# Side-chain changes in a minibinder against thymidylate kinase

Target, thymidylate kinase from Burkholderia thailandensis: MARGKFITFEGIDGAGKTTHLQWFCDRLQERLGPAGRHVVVTREPGGTRLGETLREILLNQPMDLETEALLMFAGRREHLALVIEPALARGDWVVSDRFTDATFAYQGGGRGLPRDKLEALERWVQGGFQPDLTVLFDVPPQIASARRGAVRMPDKFESESDAFFARTRAEYLRRAQEAPHRFVIVDSSEPIAQIRKQLEGVLAAL

Starting binder, 84 residues: SLGDEIEFNFFRFLFLYSLFGGENPFVKDHFKEQVDKYDKLYKYYEENGDAKKEEVEKELERIQKENSEMFKKASDELQKLFKV

Modelled complex:
């Protein structure tokens, strides 16, 4: 049986991503079922017993930024070894809610961890392994700003959250530019029906 | 400084919040509320400095605990979506 495909959902606006994840997985399963292939739905941080424990640690304990990134990649290594690679090898497809692009975007772009350190970890943990397709949910800056109701001078941390969001988005887009054939960019400000029409086209091309 | 610690904690909060996004009912309505708490705490520290260090540290710990409790609730609800 031919190797399955690895698909990731990414983005800074999770409202659209999670709304469409189950629908996309259900539609993908309908397409794969006749061939006896299954869709494995997973997430990061998480996806394995160890990965879910690491998720709880990340949520509940303060830690150094480099430690945070190392834990993300540790969970990713386990996830690849126990879930992702075995599923692909048996001909099943994997859809993950986030993967390595998220760590570059959030820990790198948003939080300022040097890109060269993240690149070294990526090479160690996954070598040349990449998703076959990444669906990136993106919000145009004009719409994101309007959603926050920027009417007056914002408070310090509202302003800093806007900047964090912009840096995180910029790094997602930078990675998309480096690997344009892997990414499909979805404007998450569009109505659900329009987004799903785009994703139907993505499914047809798989 | 303690101001830097508040900012570092805030950026960590933004990352953790992003793991749930705007679609999770337990976190989406609290985002602005928590941002306001970080902002109020930072202003308090700027105005009072190390004379109020212990009070600032206790309030930062309270904010972190509130975040953890919110994330715990959200995490419990999300486990129904992902079978691990």
């Amino acid at each position: 049986m031919a190797r399955g495909k690895f698909i990731t959902f990414e983005g800074i606006d999770g409202a659209g991503k999670t709304t469409h994840l189950q629908w996309f997985c259900d539609r993908l399963q309908e397409r794969l079922g006749p061939a006896g292939r299954h869709v494995v739905v997973t997430r990061e941080p998480g996806g394995t017993r160890l990965g879910e424990t690491l998720r709880e640690i990340l949520l509940n304990q303060p830690m150094d930024l480099e430690t945070e990134a190392l834990l993300m990649f540790a969970g990713r290594r386990e996830h690849l070894a126990l879930v992702i690679e075995p599923a692909l090898a048996r001909g099943d497809w994997v859809v993950s809610d986030r993967f390595t692009d998220a760590t570059f975007a959030y820990q790198g772009g948003g939080r300022g961890l040097p890109r060269d350190k993240l690149e070294a970890l990526e090479r160690w943990v996954q070598g040349g392994f990449q998703p076959d397709l990444t669906v990136l949910f993106d919000v145009p800056p004009q719409i994101a700003s309007a959603r926050r109701g920027a009417v007056r001078m914002p408070d310090k941390f509202e302003s800093e959250s806007d900047a964090f969001f912009a840096r995180t988005r910029a790094e997602y887009l930078r990675r998309a530019q480096e690997a344009p054939h892997r990414f499909v960019i979805v404007d998450s400000s569009e109505p659900i029906a329009q987004i799903r029409k785009q994703l139907e086209g993505v499914l047809a091309a798989l | 400084s303690l101001g830097d610690e508040i900012e570092f904690n805030f950026f960590r909060f933004l990352f953790l919040y992003s793991l749930f996004g705007g679609e999770n009912p337990f976190v989406k309505d609290h985002f602005k509320e928590q941002v306001d708490k970080y902002d109020k705490l930072y202003k308090y520290y700027e105005e009072n400095g190390d004379a109020k260090k212990e009070e600032v540290e206790k309030e930062l710990e309270r904010i972190q605990k509130e975040n953890s409790e919110m994330f715990k609730k959200a995490s419990d609800e999300l486990q129904k979506l992902f079978k691990v």

The binder has three helices, and the first supplies most of the interface. Its R12 hydrogen bonds to the backbone of target L58 and Q61, and its F15 lies against target E68, M72, Y106 and Q107. Helices 1 and 2 together surround target F157, an aromatic residue flanked by the charged D155, K156 and E158. Helix 3 reaches target L59 and the strand from V41 to R43.

All structures and outcomes are computed, with each effect inferred by comparing predicted interfaces rather than by measurement. Each candidate is made from, and compared with, the best design so far, called the working design.

(1) Carrying F31L/Q64E, the binder is predicted to bind worse than the starting design. Binder F31 in helix 2 grazes target S161, and binder Q64 in helix 3 grazes target P62. Neither replacement holds a steady contact, and binder F8 also loses target M63 and D64. Such marginal contacts at the changed positions explain little of the decline. The changes are dropped.

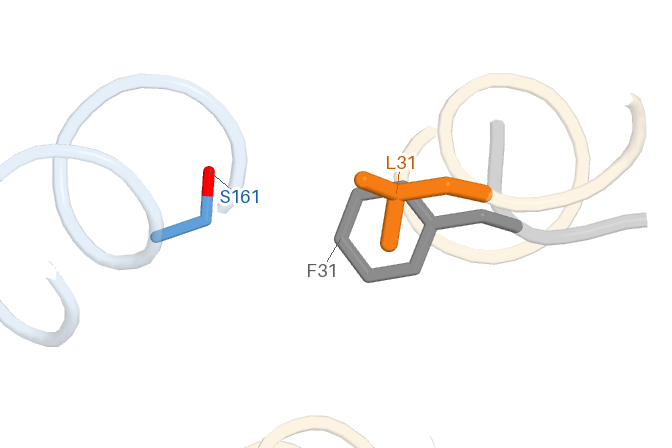
F31L near target S161, with the old side chain in gray, the new one in orange and the target in blue. Each close-up shows one of several predicted models, with close polar atoms joined by dashes; some don't hold up in repeat predictions, and the text doesn't count them.

(2) When E5L/E23D is introduced into the working design, predicted binding is essentially unchanged. Binder position 5 has no stable contact in either form. In the loop after helix 1, E23 rests against target A15, whereas the shorter D23 hydrogen bonds to the backbone of target K17 and T18 and to the T18 side chain. Backbone amides suit a carboxylate, but the new bonds bring no net gain, and neither change is kept.

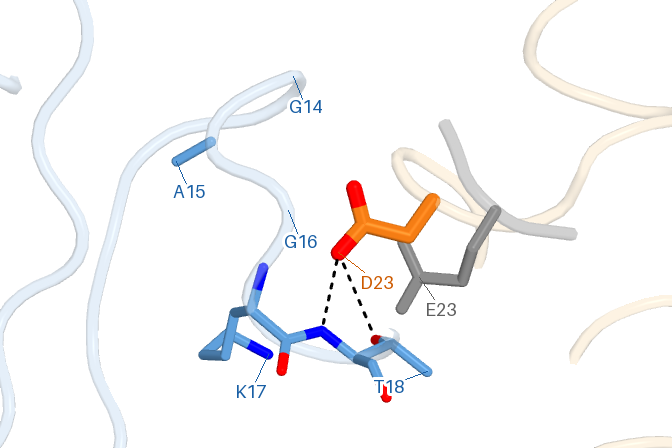
E23D beside target G14, A15, G16, K17 and T18.

(3) The L14F/D39H variant's predicted binding falls far below that of the working design. Beforehand, binder L14 fits against target S161 and F164, while binder D39 hydrogen bonds to the backbone of target K156 and F157. Both replacements are bulkier and may crowd this stretch. The variant cannot be placed reliably on the target, however, so no new contacts are available to test that idea. It is discarded.

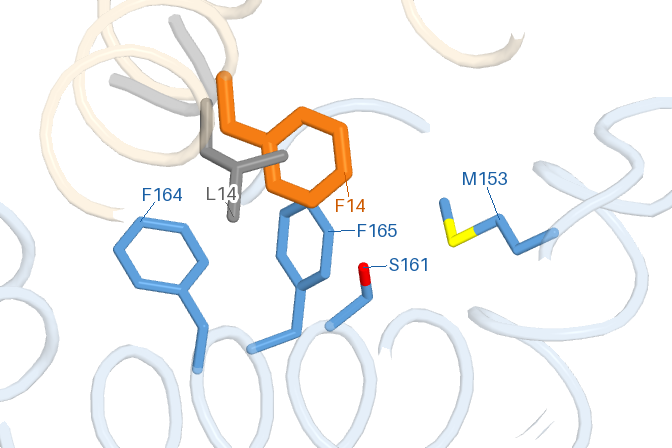
L14F among target M153, S161, F164 and F165.

(4) Assuming the binder acquires E7T/V35I/Y42W, the complex is expected to be less stable. Binder E7 forms a salt bridge with target K156 and lies along F157, whereas the short, neutral T7 only brushes them. Binder I35 and W42 keep their predecessors' partners. The lost salt bridge is a plausible cause, although added bulk around target F157 may also matter. The working design stands.

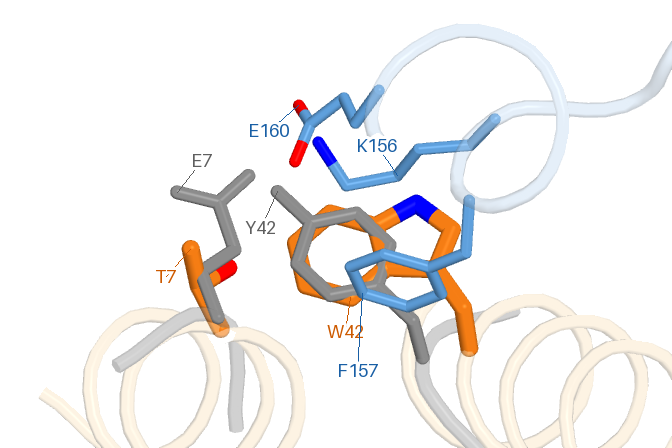
E7T and Y42W with target K156, F157 and E160.

(5) With R12M/Y42Q, the modelled binder appears to bind far less tightly. Methionine cannot reproduce the hydrogen bonds that binder R12 donates to the backbone of target L58 and Q61, and it makes only glancing contacts. Binder Q42 retains target F157 but loses K156. The missing arginine bonds seem the likelier cause, though this pair does not separate the two changes. Both are rejected.

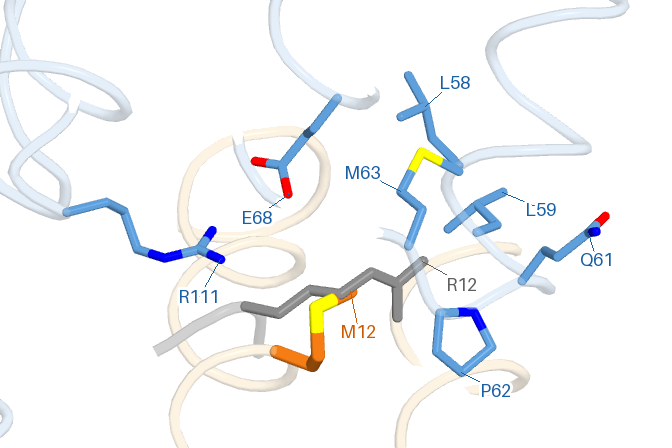
R12M with target L58, L59, Q61, P62, M63, E68 and R111.

(6) In silico, F11S/D39N should raise affinity for the target. Binder F11 lies against target R111, E160 and F164, and serine trades that packing for a hydrogen bond to R111. Binder D39 places a negative charge near target D155. The neutral N39 removes that pairing, keeps a bond to the backbone of target F157 and adds one to E158. Relief of repulsion could explain the gain, but neither change is tested alone. Both enter the working design.

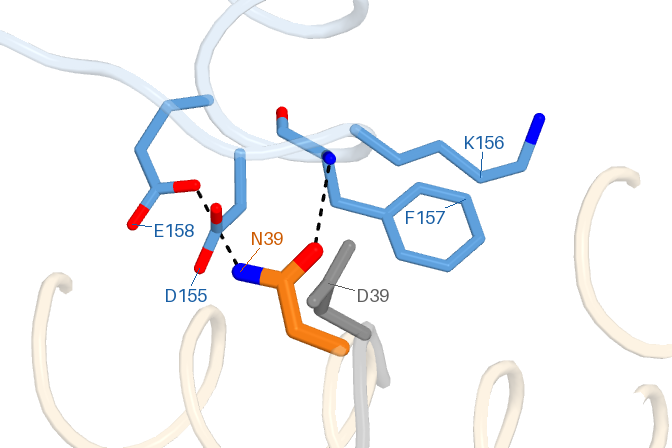
D39N beside target D155, K156, F157 and E158.

(7) Carrying Y17Q/Y42Q, the binder is predicted to bind like the new working design. Binder position 17 exchanges contact with target R148 and F165 for a hydrogen bond to target D13. Binder Q42 here touches both target K156 and F157, as tyrosine does. This tolerance of Y42Q points further toward R12M as the damaging change in candidate 5, although the backgrounds differ. Nothing is carried forward.

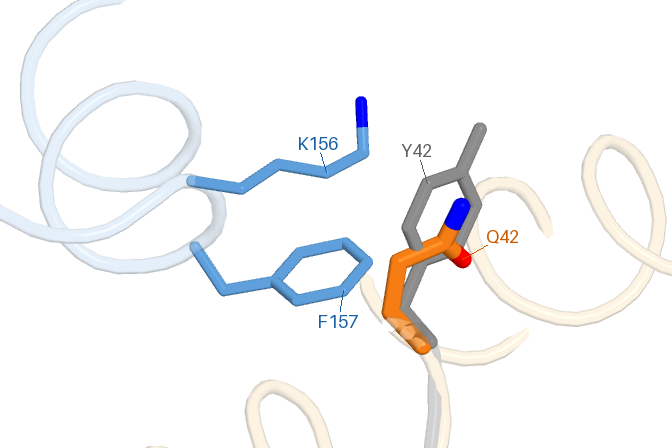
Y42Q next to target K156 and F157.

(8) When S11F/Y17F is introduced, computed binding stays about the same. The restored binder F11 gives up the bond to target R111 and again meets E160 and F164. Binder F17 keeps target R148 and contacts D13 in place of F165. Since phenylalanine returns to position 11 without net cost, D39N may account for the gain in candidate 6, though Y17F could mask a loss. The working design retains S11 and Y17.

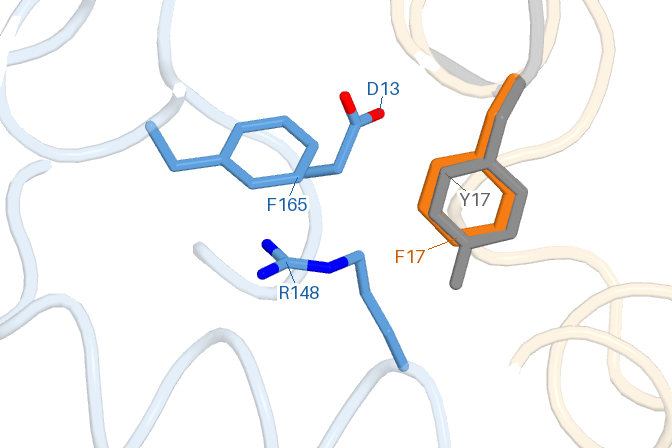
Y17F with target D13, R148 and F165.

(9) The Q79I/K83V variant's predicted binding parallels that of the working design. Near the binder's C terminus, I79 cannot form the hydrogen bond that Q79 makes to target R43. Binder V83, a residue suited to extended conformations, gains a main-chain hydrogen bond with target V41. The loss and gain may offset each other, and the pair is set aside.

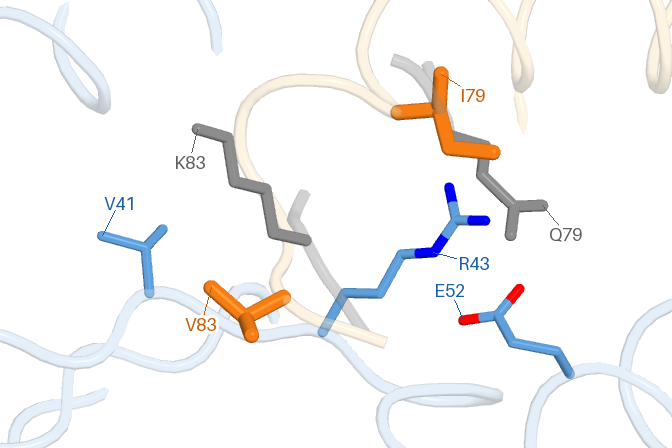
K83V and Q79I near target V41, R43 and E52.

(10) Assuming the binder acquires L19M/G22S, the complex is expected to be more stable. At the end of helix 1, binder L19 contacts target P45 and R98, while the longer, more flexible M19 reaches R98 and Y106. Binder G22 skims target D13, and S22 has no lasting contact. Elsewhere, binder F8 gains packing and a backbone hydrogen bond with target R111. Methionine often sits well against aromatic rings, but serine could also help by restricting the loop. Both changes are adopted.

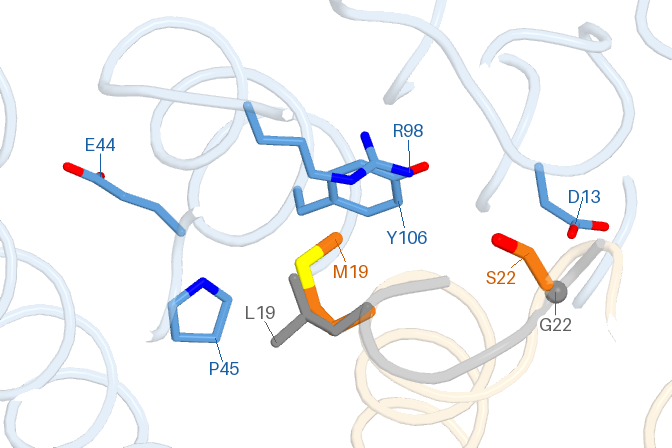
L19M and G22S with target D13, E44, P45, R98 and Y106.

(11) With G3A/S68N, the modelled binder appears to bind just as tightly. Binder position 3 makes no consistent contact before or after. In helix 3, S68 hydrogen bonds to the backbone of target L59, whereas N68 only grazes L59 and N60. Binder F8 also loses its contacts with target R111, suggesting that neither these nor the serine bond is essential. The changes are not retained.

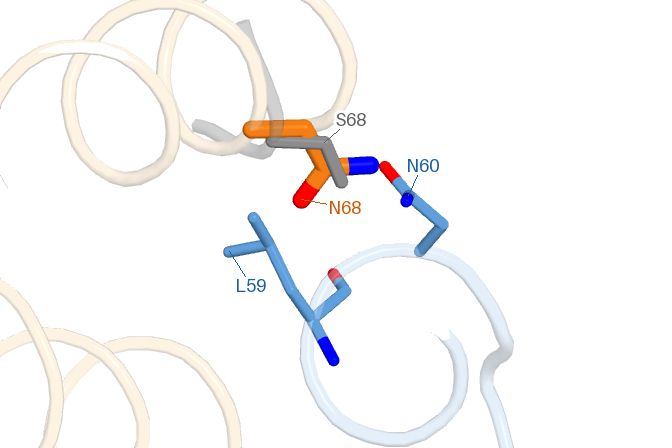
S68N beside target L59 and N60.

(12) In silico, K32P/R62Q/F71L should raise affinity slightly. Binder K32 rests on target V151, while P32 lightly touches R148 and G149. Binder position 62 has no steady partner, and L71 preserves the contact of F71 with target L59. Binder S22 gains a hydrogen bond to target D13. Proline may adjust helix 2 and the preceding loop, but the contacts offer no clear explanation for the small gain. All three changes join the working design.

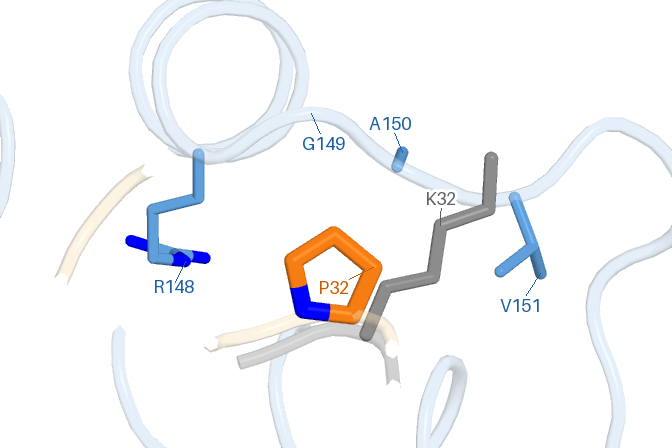
K32P near target R148, G149, A150 and V151.

(13) Carrying V27A/Q64E, the binder is predicted to match the working design. Binder position 27 holds no stable contact in either form, and position 64 stays at the fringe near target P62. Binder S22 gains bonds to the backbone of target D13 and G14, while binder Y17 loses its bond to D13. These shifts may balance out. Neither change is kept.

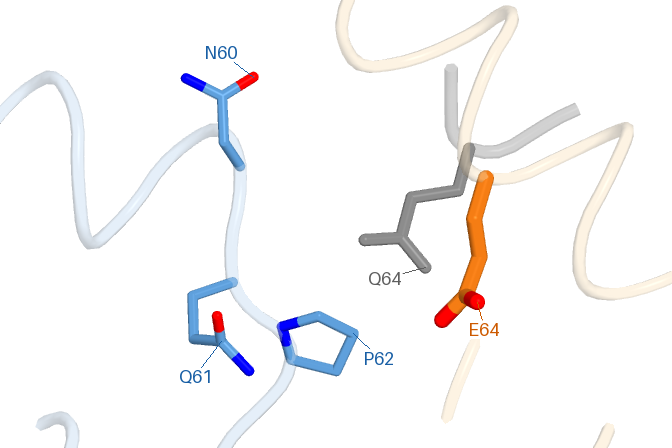
Q64E with target N60, Q61 and P62.

(14) When F31L/L81I is introduced, predicted binding is essentially unaltered. Binder L31 lies against target R148, as F31 now does, and binder position 81 remains in faint contact with target Q22. F31L and Q64E are thus each tolerated in later candidates, so their joint cost in candidate 1 may depend on the combination or on the earlier background. The working design stays as it is.

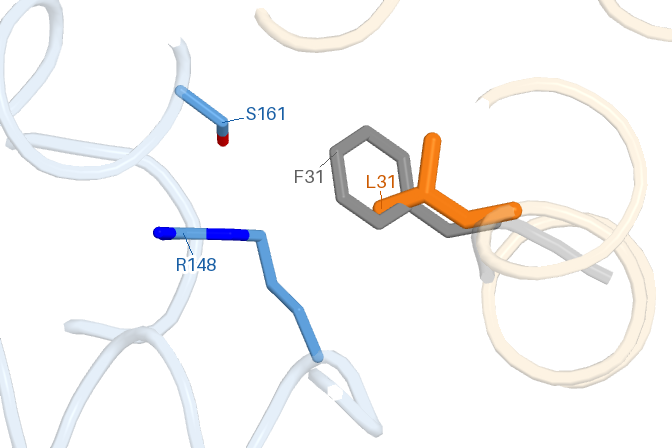
F31L with target R148 and S161.

The best design overall is candidate 12, which carries F11S/L19M/G22S/K32P/D39N/R62Q/F71L. It is predicted to bind far better than the starting design, and its interface is modelled with confidence.

Final binder: SLGDEIEFNFSRFLFLYSMFGSENPFVKDHFPEQVDKYNKLYKYYEENGDAKKEEVEKELEQIQKENSEMLKKASDELQKLFKV

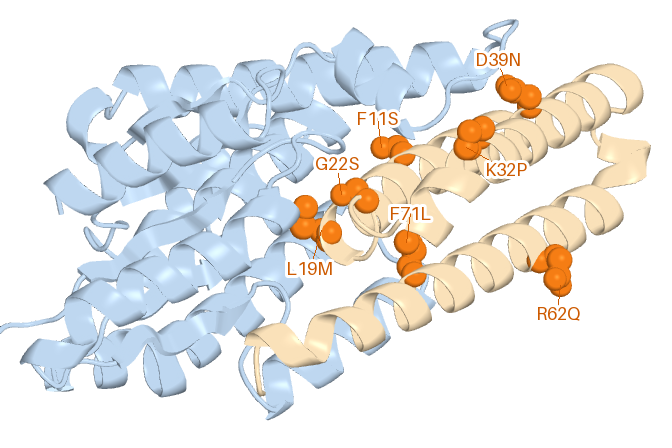
The final complex, with the target in pale blue, the binder in pale orange and side chains that differ from the start as orange spheres.

The predictions favor a binder that encloses target F157 with nonpolar and aromatic side chains, here I6, F10, V35 and Y38, and sets F15 against target Y106 and F82 against the V41 to R43 strand. Most of these positions are never varied, so their role is inferred from contacts. The comparisons, all involving combined changes, support arginine at binder position 12 for bonding to the target backbone and glutamate at 7 for pairing with target K156. They also support a compact, neutral amide at 39 beside the acidic target D155 and E158, and a flexible methionine at 19 against target R98 and Y106, together with serine at 22.

Binder positions 11 and 17 appear to accept either aromatic or polar residues, and extra hydrogen bonds from the loops do not reliably improve predicted binding. The predictions argue against removing the charged side chains at 7 and 12, placing a negative charge at 39, or enlarging 14 and 39 together.